Minibinder design against a Streptomyces DUF2007 domain-containing protein

Target sequence: MATDTEAAAQQADAFMAGKKKADDTAFMFGRVLAEMGIQVGDPDAWPQLMGRSSLSGEPSLFLGTVPLPTARKLIDALLYAESAQRRQRDQGHDA

Starting binder sequence: SKFIELLIEKAIEEVKELLKDFFSEEEVTGAAIYVRTRLLLFVQEGNDDPEAVVDLAVPLLEKIANFVPYPRAKRKFKRRVRKVERKLEEFVSQ

In silico complex, binder last:
């Protein structure tokens, strides 16, 4: 049996853990974006990228509003990756 | 004591005002509960010195500062933490 304060502390710890998990994920995503030449924090590239957590500790990402030139870079990268996967399947199939 | 309870309530008011410029409303609530519960547990352990309560609030806010993602915003947050500390010390000293 937990007191009301101890129960609230447990819920707050869940929030803090969720926020940390979300922020760690946002950091990893930002590193990948940097390798693509996209600087998080630059209003012309990717103005805002941050982790979020619900009160219960459910993590998510806030991606914000991404300028269209940056979105095109992402689309091109995803299309390249999809094309590479198709070529790999086709080469394996032919082999 | 009653003064410690008033101090904690003052601290939470100041914390919420600080946090609202940096976090979503739900995150302000979660972080404020985190600070409140840590201060209440500290006092429940028999720590009844108001200056010790203020001294604990600062590192709790510094831990929350780690969630402020951008260097410029993080520096602004930390300056605001020192402002909160001064206000709480003034409250204790009156």
């Amino acid at each position: 049996m937990a007191t009301d304060t101890e129960a609230a502390a447990q819920q707050a710890d869940a929030f803090m853990a969720g926020k940390k998990k979300a922020d760690d994920t946002a950091f990893m995503f930002g590193r990948v974006l940097a390798e693509m030449g996209i600087q998080v924090g630059d209003p012309d590239a990717w103005p805002q990228l941050m982790g979020r957590s619900s009160l219960s500790g459910e993590p998510s990402l806030f991606l914000g509003t991404v300028p269209l030139p940056t979105a095109r870079k992402l689309i091109d990268a995803l299309l390249y990756a999809e094309s590479a996967q198709r070529r790999q399947r086709d080469q394996g199939h032919d082999a | 004591s009653k003064f410690i309870e008033l101090l904690i309530e003052k601290a939470i008011e100041e914390v919420k005002e600080l946090l609202k410029d940096f976090f979503s409303e739900e995150e302000v609530t979660g972080a404020a509960i985190y600070v409140r519960t840590r201060l209440l547990l500290f006092v429940q352990e028999g720590n009844d010195d108001p200056e010790a309560v203020v001294d604990l609030a600062v590192p709790l806010l510094e831990k929350i500062a780690n969630f402020v993602p951008y260097p410029r915003a993080k520096r602004k947050f930390k300056r605001r933490v020192r402002k909160v500390e001064r206000k709480l010390e003034e409250f204790v000293s009156q």

All structures and binding outcomes here are computed predictions, and none has been measured.

1. Q: The first baseline is the starting binder. Its Glu27, in helix 2, lies against the target's Phe15 and Arg52 and forms a salt bridge with the target's Lys19. Is the Glu27Arg mutant predicted to bind worse?

A: Yes, far worse, and the baseline stands. The mutant has no reliable modelled position on the target. The swap puts a positive charge beside the target's Lys19 and Arg52, probably turning attraction into repulsion.

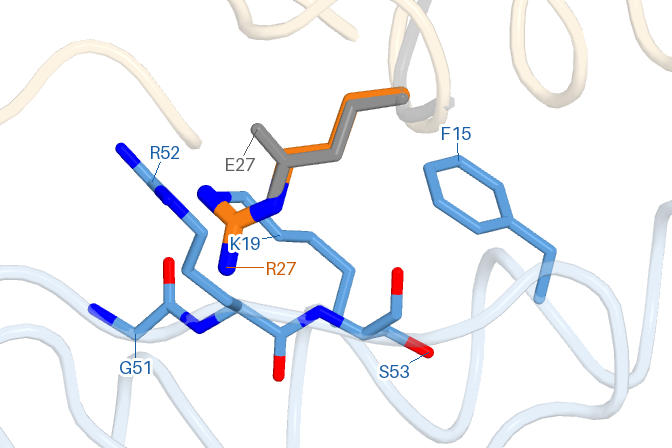
Glu27Arg, overlaid on the earlier design's pose near the target's Phe15, Lys19 and Arg52, with the old side chain gray, the new one orange and target residues blue. Dashes in these pictures mark polar contacts in a single prediction; the description keeps to bonds found in a majority of the models.

2. Q: The binder's Ser24, in a loop, grazes the target's Arg52. Its Glu26, in helix 2, rests on the target's Ser54 and Leu55 and hydrogen-bonds to the Leu55 backbone. Which way does predicted affinity move with Ser24Trp and Glu26Tyr together?

A: Downward, so neither is kept. No convincing complex emerges. Two bulky rings may crowd this edge of the site, and the Glu26 hydrogen bond may be missed, but the effects cannot be separated.

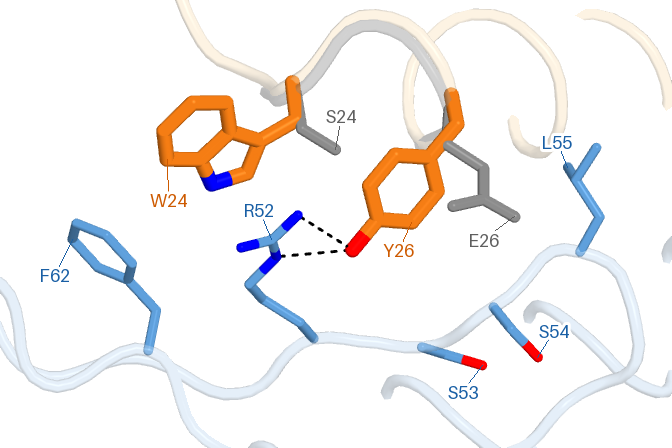
Ser24Trp and Glu26Tyr beside the target's Arg52, Ser53, Ser54 and Leu55.

3. Q: The binder's Ile33, in helix 2, sits against Ala8 and Ala12 on a target helix. Is the Ile33Leu mutant a stronger predicted binder than the baseline?

A: Yes, stronger, and it becomes the baseline. Leu33 keeps both alanine contacts and also reaches the target's Gln11. Leucine branches farther from the backbone than isoleucine and generally suits helices better, which may help it settle on this shallow surface.

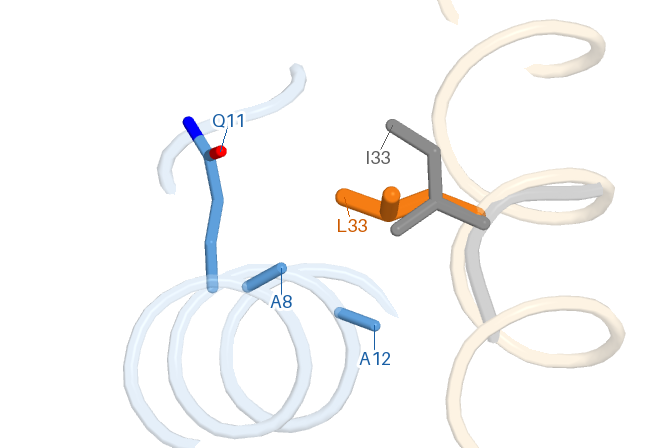
Ile33Leu with the target's Ala8, Gln11 and Ala12.

4. Q: The binder's Ala31, in helix 2, only brushes the target's Phe15. Is the Ala31Leu mutant expected to bind worse than the baseline?

A: No, better, and Leu31 is carried forward. It packs against Phe15, probably covering hydrophobic surface that alanine is too short to reach. Elsewhere, the binder's Phe67 gains contact with the target's Asp23, while the binder's Glu27 loses a salt bridge to the target's Arg52 and its Lys63 leaves the target's Met16.

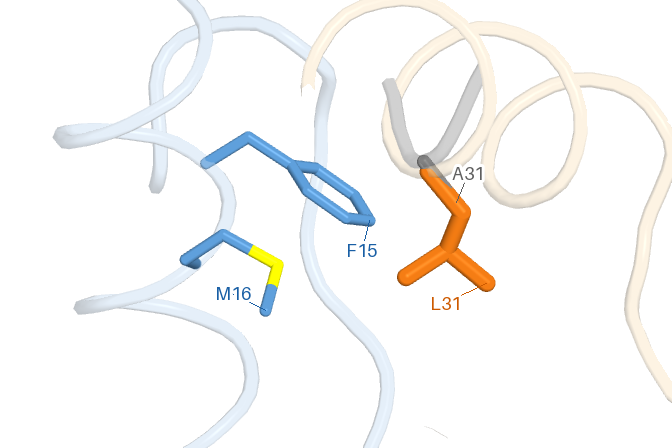
Ala31Leu next to the target's Phe15 and Met16.

5. Q: The binder's Glu27 now touches the target's Phe15, Lys19 and Arg52, with a salt bridge to Lys19 and a hydrogen bond to the Ser53 backbone. Farther along helix 2, the binder's Leu41 rests on the target's Thr5. Where does predicted affinity go with Glu27Met plus Leu41Phe?

A: Sharply downward, and the baseline is unchanged. The binding arrangement becomes uncertain. Methionine cannot reproduce glutamate's polar bonds, which is a likely cost, though the larger ring at 41 could also contribute.

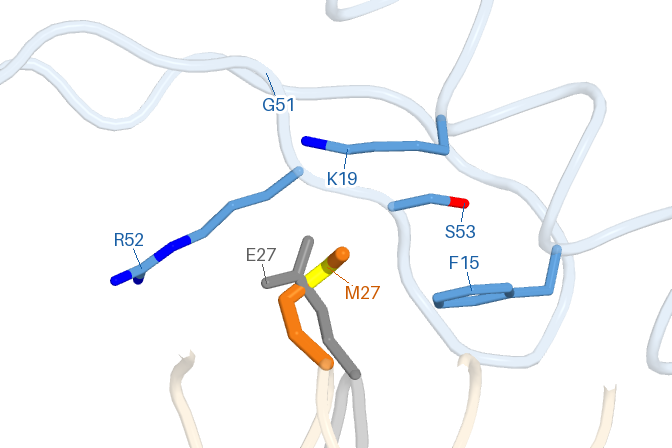
Glu27Met among the target's Phe15, Lys19, Arg52 and Ser53.

6. Q: The binder's Thr37, in helix 2, contacts the target's Ala8 and Ala9. Does Thr37Ser give a stronger predicted binder?

A: No, an equivalent one, so Thr37 stays. Serine touches the same alanines, suggesting that threonine's extra methyl group adds little here.

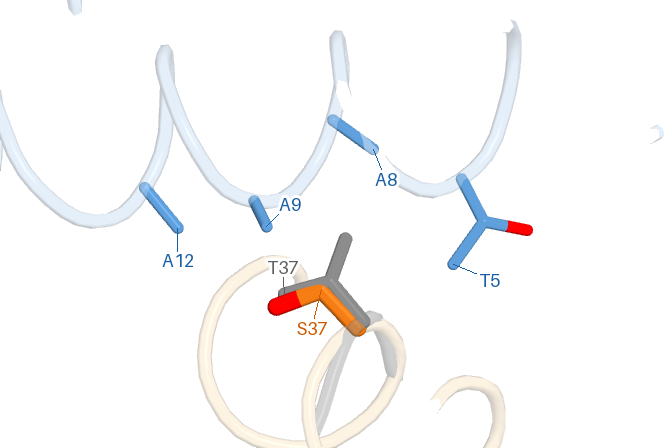
Thr37Ser with the target's Thr5, Ala8, Ala9 and Ala12.

7. Q: The binder's Glu27 bonds to the target's Lys19 and Ser53, and its Leu33 now lies against the target's Gln11 and Ala12. Is a mutant with Glu27Thr and Leu33Pro predicted to bind worse?

A: Yes, much worse, and both swaps are dropped. No dependable placement is found. Threonine is short and uncharged, while proline lacks the backbone hydrogen needed in the middle of a helix. Either could account for the loss.

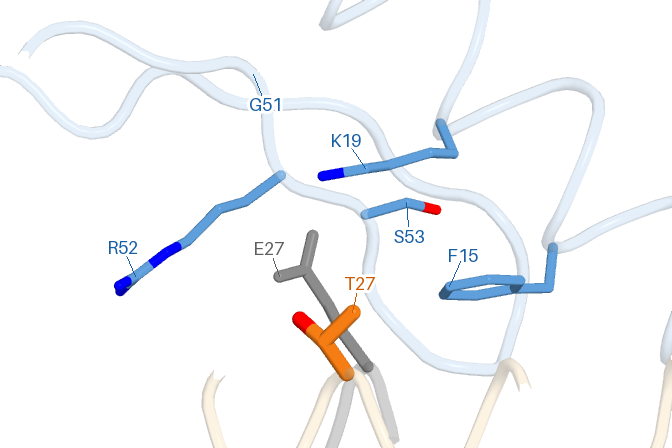
Glu27Thr, overlaid on the earlier design's pose near the target's Phe15, Lys19, Arg52 and Ser53.

8. Q: The binder's Asp55, in helix 3, makes no lasting contact with the target. In which direction does Asp55Lys move the computed affinity?

A: Neither; it stays about level, and Asp55 is retained. Lysine also stays clear of the target, which probably explains why reversing this charge matters so little.

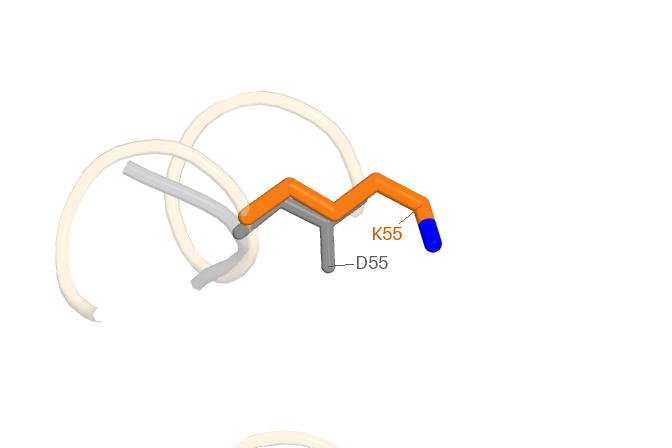
Asp55Lys, with no target residue near enough to draw.

9. Q: The binder's Tyr34, in helix 2, leans on the target's Met16. Is Tyr34Phe expected to bind more strongly than the baseline?

A: No, about equally, and the baseline keeps tyrosine. Phenylalanine preserves the Met16 contact, so the ring appears to do the work, with little help from the hydroxyl.

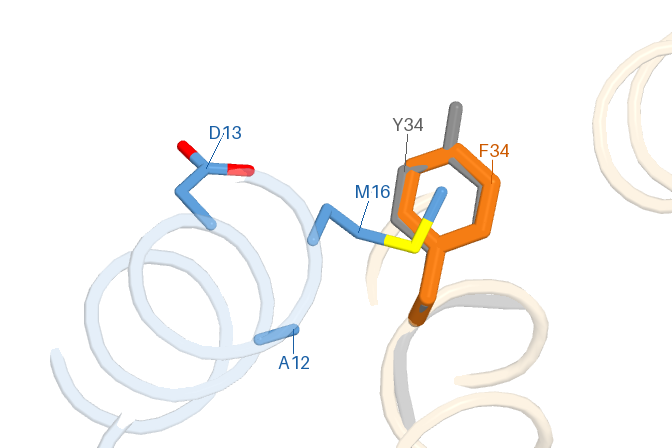
Tyr34Phe near the target's Ala12, Asp13 and Met16.

10. Q: The binder's Gln44, in helix 2, touches and hydrogen-bonds to the target's Thr5. Does Gln44Lys make predicted binding worse?

A: No, it is roughly equivalent, and the swap is not adopted. Lysine gives up Thr5 and forms a salt bridge with the target's Glu6. One polar interaction seems to stand in for another, so a new salt bridge need not bring a gain.

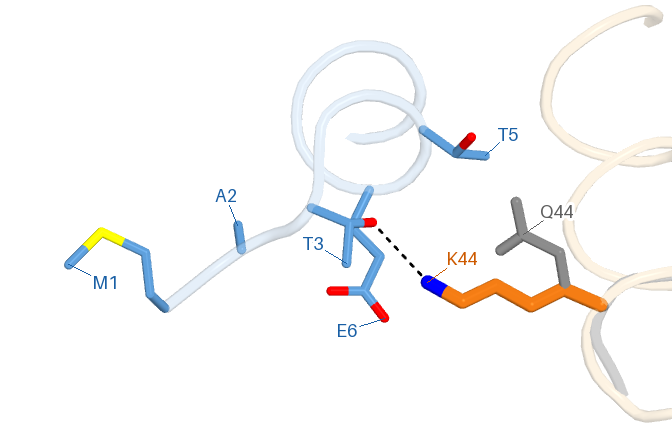
Gln44Lys beside the target's Ala2, Thr5 and Glu6.

11. Q: The binder's Tyr70, in a loop, hydrogen-bonds to the backbone of Leu49 in a target loop. Which way does modelled affinity shift with Tyr70Arg?

A: Downward, so Tyr70 remains. Arginine loses that bond and merely skims the target's Gly41, and the binder's Phe23 loses contact with the target's Lys19. Tyrosine's rigid ring may position a hydrogen-bonding group better than a flexible arginine can.

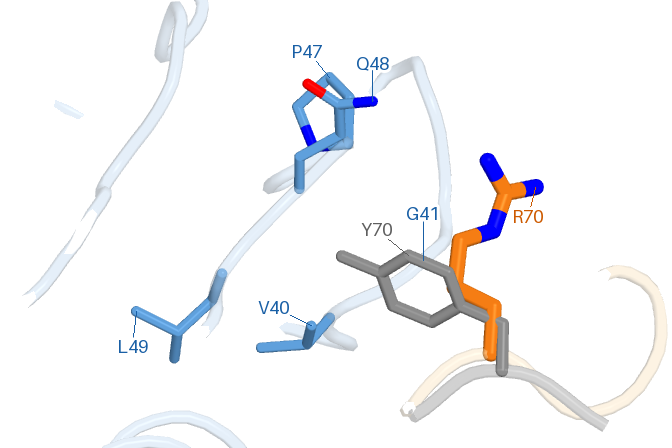
Tyr70Arg with the target's Gly41, Pro47, Gln48 and Leu49.

12. Q: The binder's Phe67, in helix 3, lies across Met16, Lys19, Lys20 and Asp23 of a target helix. Is the Phe67Ile mutant a stronger predicted binder?

A: No, far weaker, and it is discarded. The model cannot place it on the target with confidence. Isoleucine branches close to the backbone and offers neither a flat ring nor a polar tip, so it may fit poorly against this largely charged patch.

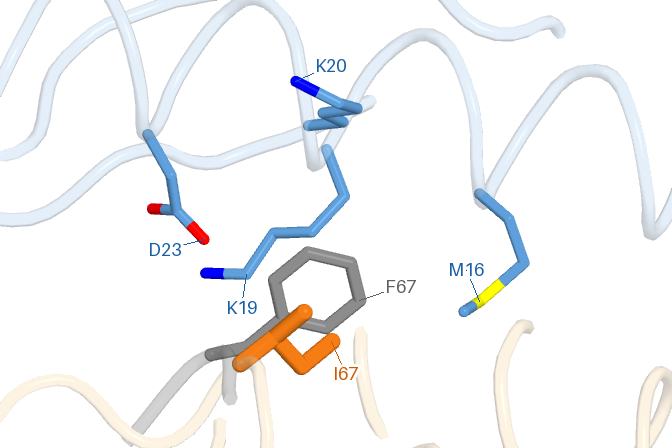
Phe67Ile facing the target's Met16, Lys19, Lys20 and Asp23.

13. Q: The binder's loop residue Ser24 is in faint contact with the target's Arg52, and its Leu31 rests on the target's Phe15. Is a mutant with Ser24Pro and Leu31Phe predicted to bind worse?

A: No, better, and both swaps enter the baseline. Pro24 packs against Arg52, and Phe31 spreads over the target's Phe15, Met16 and Lys19, while the binder's Phe67 lets go of Met16. Proline may steady the loop and the aromatic ring may fill the site more fully, but neither can be credited alone.

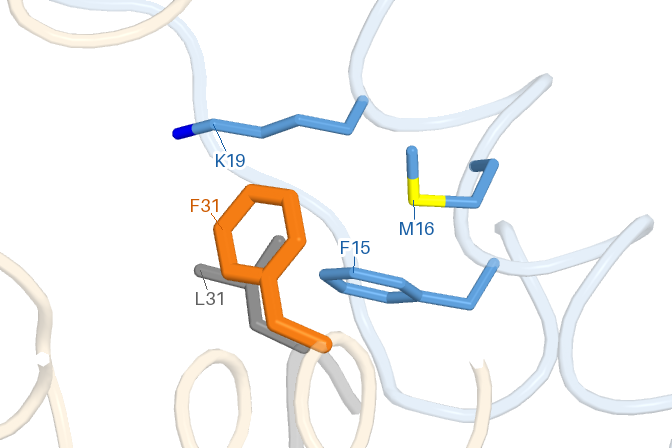
Leu31Phe with the target's Phe15, Met16 and Lys19.

14. Q: In this baseline, the binder's Glu27 still touches the target's Phe15 and Arg52 and bonds to its Lys19 and Ser53. Where does predicted affinity go with Glu27Met alone?

A: Downward, and Glu27 stays. Methionine touches all the same residues but makes neither the salt bridge nor the hydrogen bond. The binder's Glu26 also loses its hold on the target's Ser54 and Leu55, although its Phe67 regains the target's Met16. Packing alone apparently cannot replace glutamate's polar bonds.

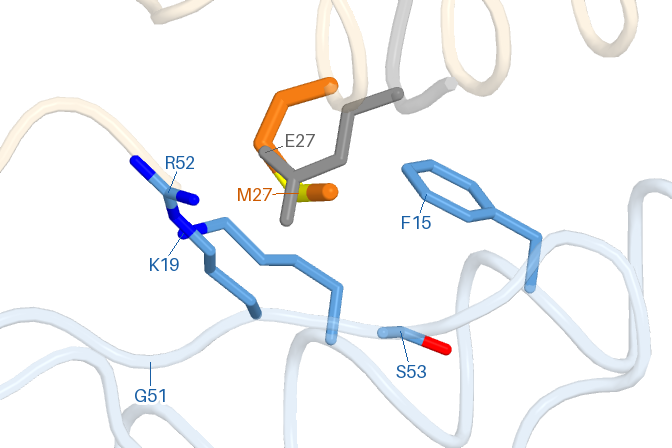
Glu27Met near the target's Phe15, Lys19, Arg52 and Ser53.

15. Q: The binder's Leu33 meets the target's Gln11 and Ala12, and its Phe67 covers the target's Lys19, Lys20 and Asp23. Do Leu33Met and Phe67Asn together give stronger predicted binding?

A: No, about the same, so neither is kept. Met33 extends to the target's Ala8 and Leu55 as well. Asn67 keeps the Lys19 contact and hydrogen-bonds to Asp23, perhaps making up for the ring with a bond isoleucine cannot form. Both swaps may be neutral, or a gain from one may mask a loss from the other.

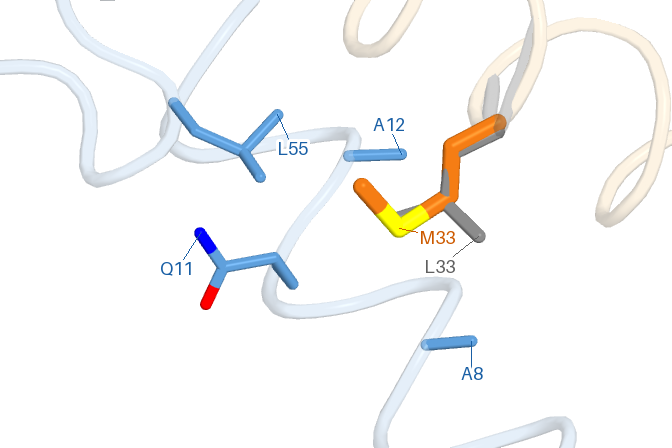
Leu33Met with the target's Ala8, Gln11, Ala12 and Leu55.

16. Q: The binder's Tyr34 still lies on the target's Met16, which the binder's Phe31 now also touches. Is Tyr34Phe predicted to bind worse in this setting?

A: No, it is again equivalent, and Tyr34 is retained. The Met16 contact survives, supporting the inference that the hydroxyl is dispensable.

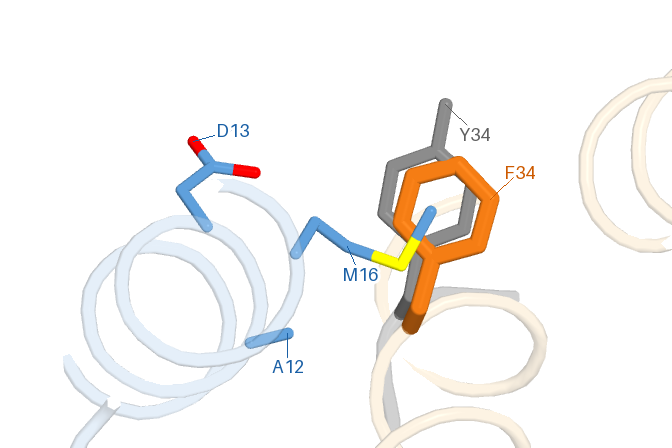
Tyr34Phe alongside the target's Ala12, Asp13 and Met16.

17. Q: The binder's Glu27 reaches from the target's Phe15 and Lys19, in a helix, to its Arg52 and Ser53, in a strand. Which way does Glu27Ala move the expected affinity?

A: Downward, leaving the baseline in place. Alanine only grazes Phe15. The binder's Pro24 comes off Arg52, and its Glu26 trades the target's Ser54 and the Leu55 hydrogen bond for a salt bridge to Arg52. The binder's Leu41 and Phe67 pick up the target's Glu6 and Met16, respectively, without recovering the loss. Glu27 seems to help hold its neighbors in position too.

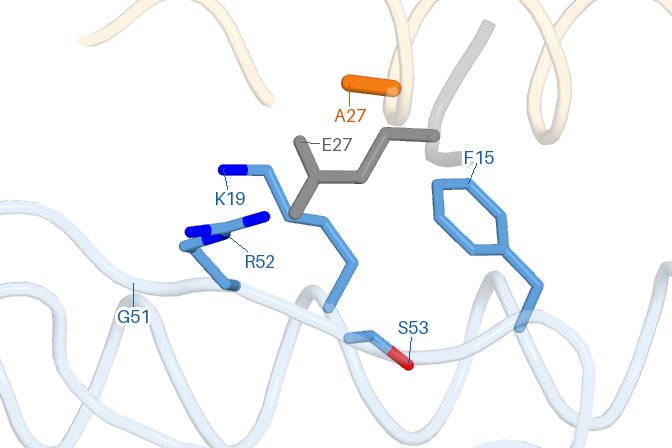
Glu27Ala with the target's Phe15, Lys19, Arg52 and Ser53.

18. Q: The binder's Leu33 sits on the target's Gln11 and Ala12. Is the Leu33Phe mutant a stronger predicted binder?

A: No, weaker, so leucine stays. Phenylalanine keeps those contacts and adds the target's Ala8, and the binder's Tyr34 gains the target's Ala12. These contacts do not explain the decline; possibly the rigid ring fits this shallow surface less comfortably than an aliphatic chain.

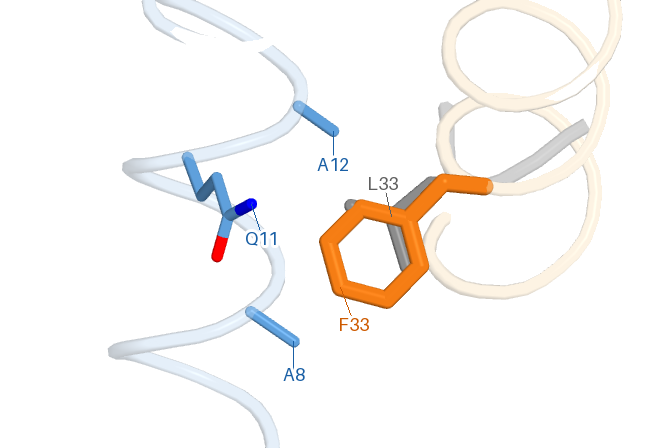
Leu33Phe against the target's Ala8, Gln11 and Ala12.

19. Q: The binder's Glu27 pairs with the target's Lys19 and bonds to its Ser53 backbone, while the binder's Phe67 rests on the target's Lys19, Lys20 and Asp23. Is a mutant with Glu27Asp and Phe67Lys predicted to bind worse?

A: Yes, far worse, and the baseline holds. No trustworthy bound arrangement is found. Aspartate keeps the charge but may be too short for the same bonds, and the new lysine may be repelled by the target's lysines. The blame cannot be assigned to either swap.

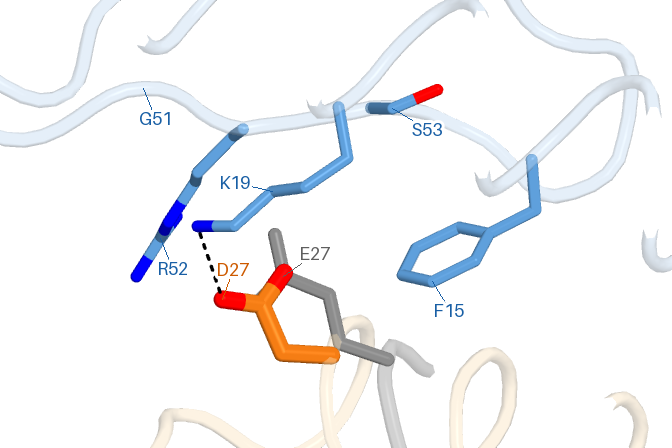
Glu27Asp near the target's Phe15, Lys19, Arg52 and Ser53.

The best design overall is mutant 13, which differs from the start by Ser24Pro, Ala31Phe and Ile33Leu. It is predicted to bind far better than the starting binder, with a confidently modelled interface.

Final binder sequence: SKFIELLIEKAIEEVKELLKDFFPEEEVTGFALYVRTRLLLFVQEGNDDPEAVVDLAVPLLEKIANFVPYPRAKRKFKRRVRKVERKLEEFVSQ

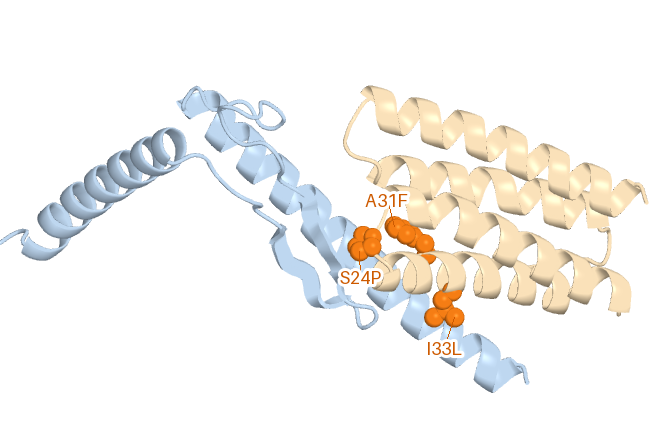
The whole final complex, with the target pale blue, the binder pale orange and side chains that differ from the start as orange spheres.

For this target, the predictions favor an interface carried mainly by the binder's helix 2. Glutamate at binder position 27 pairs with the target's Lys19 and bonds to its Ser53 backbone, and every mutant lacking it is predicted to bind worse. Position 31 favors a large hydrophobic side chain against the target's Phe15: leucine improves on alanine, and the best design has phenylalanine, introduced together with Pro24. Position 33 favors leucine over isoleucine or phenylalanine on the target's Gln11 and Ala12.

Around that core, the predictions support keeping the binder's Tyr70 and Phe67, though asparagine at 67 is tolerated alongside Met33. The binder's Glu26 and Thr29 contact the target's Leu55, its Arg38 pairs with the target's Asp13, and its Leu41 touches the target's Thr5, but none of these is tested alone. There is more freedom at binder positions 34 (tyrosine or phenylalanine), 37 (threonine or serine), 44 (glutamine or lysine) and 55 (aspartate or lysine).

The predictions argue against a positive or uncharged residue at binder position 27, phenylalanine at 33, isoleucine at 67 and arginine at 70. Proline within helix 2, bulky rings at 24 and 26, phenylalanine at 41, aspartate at 27 and lysine at 67 also deserve caution, although each is seen only in a double swap.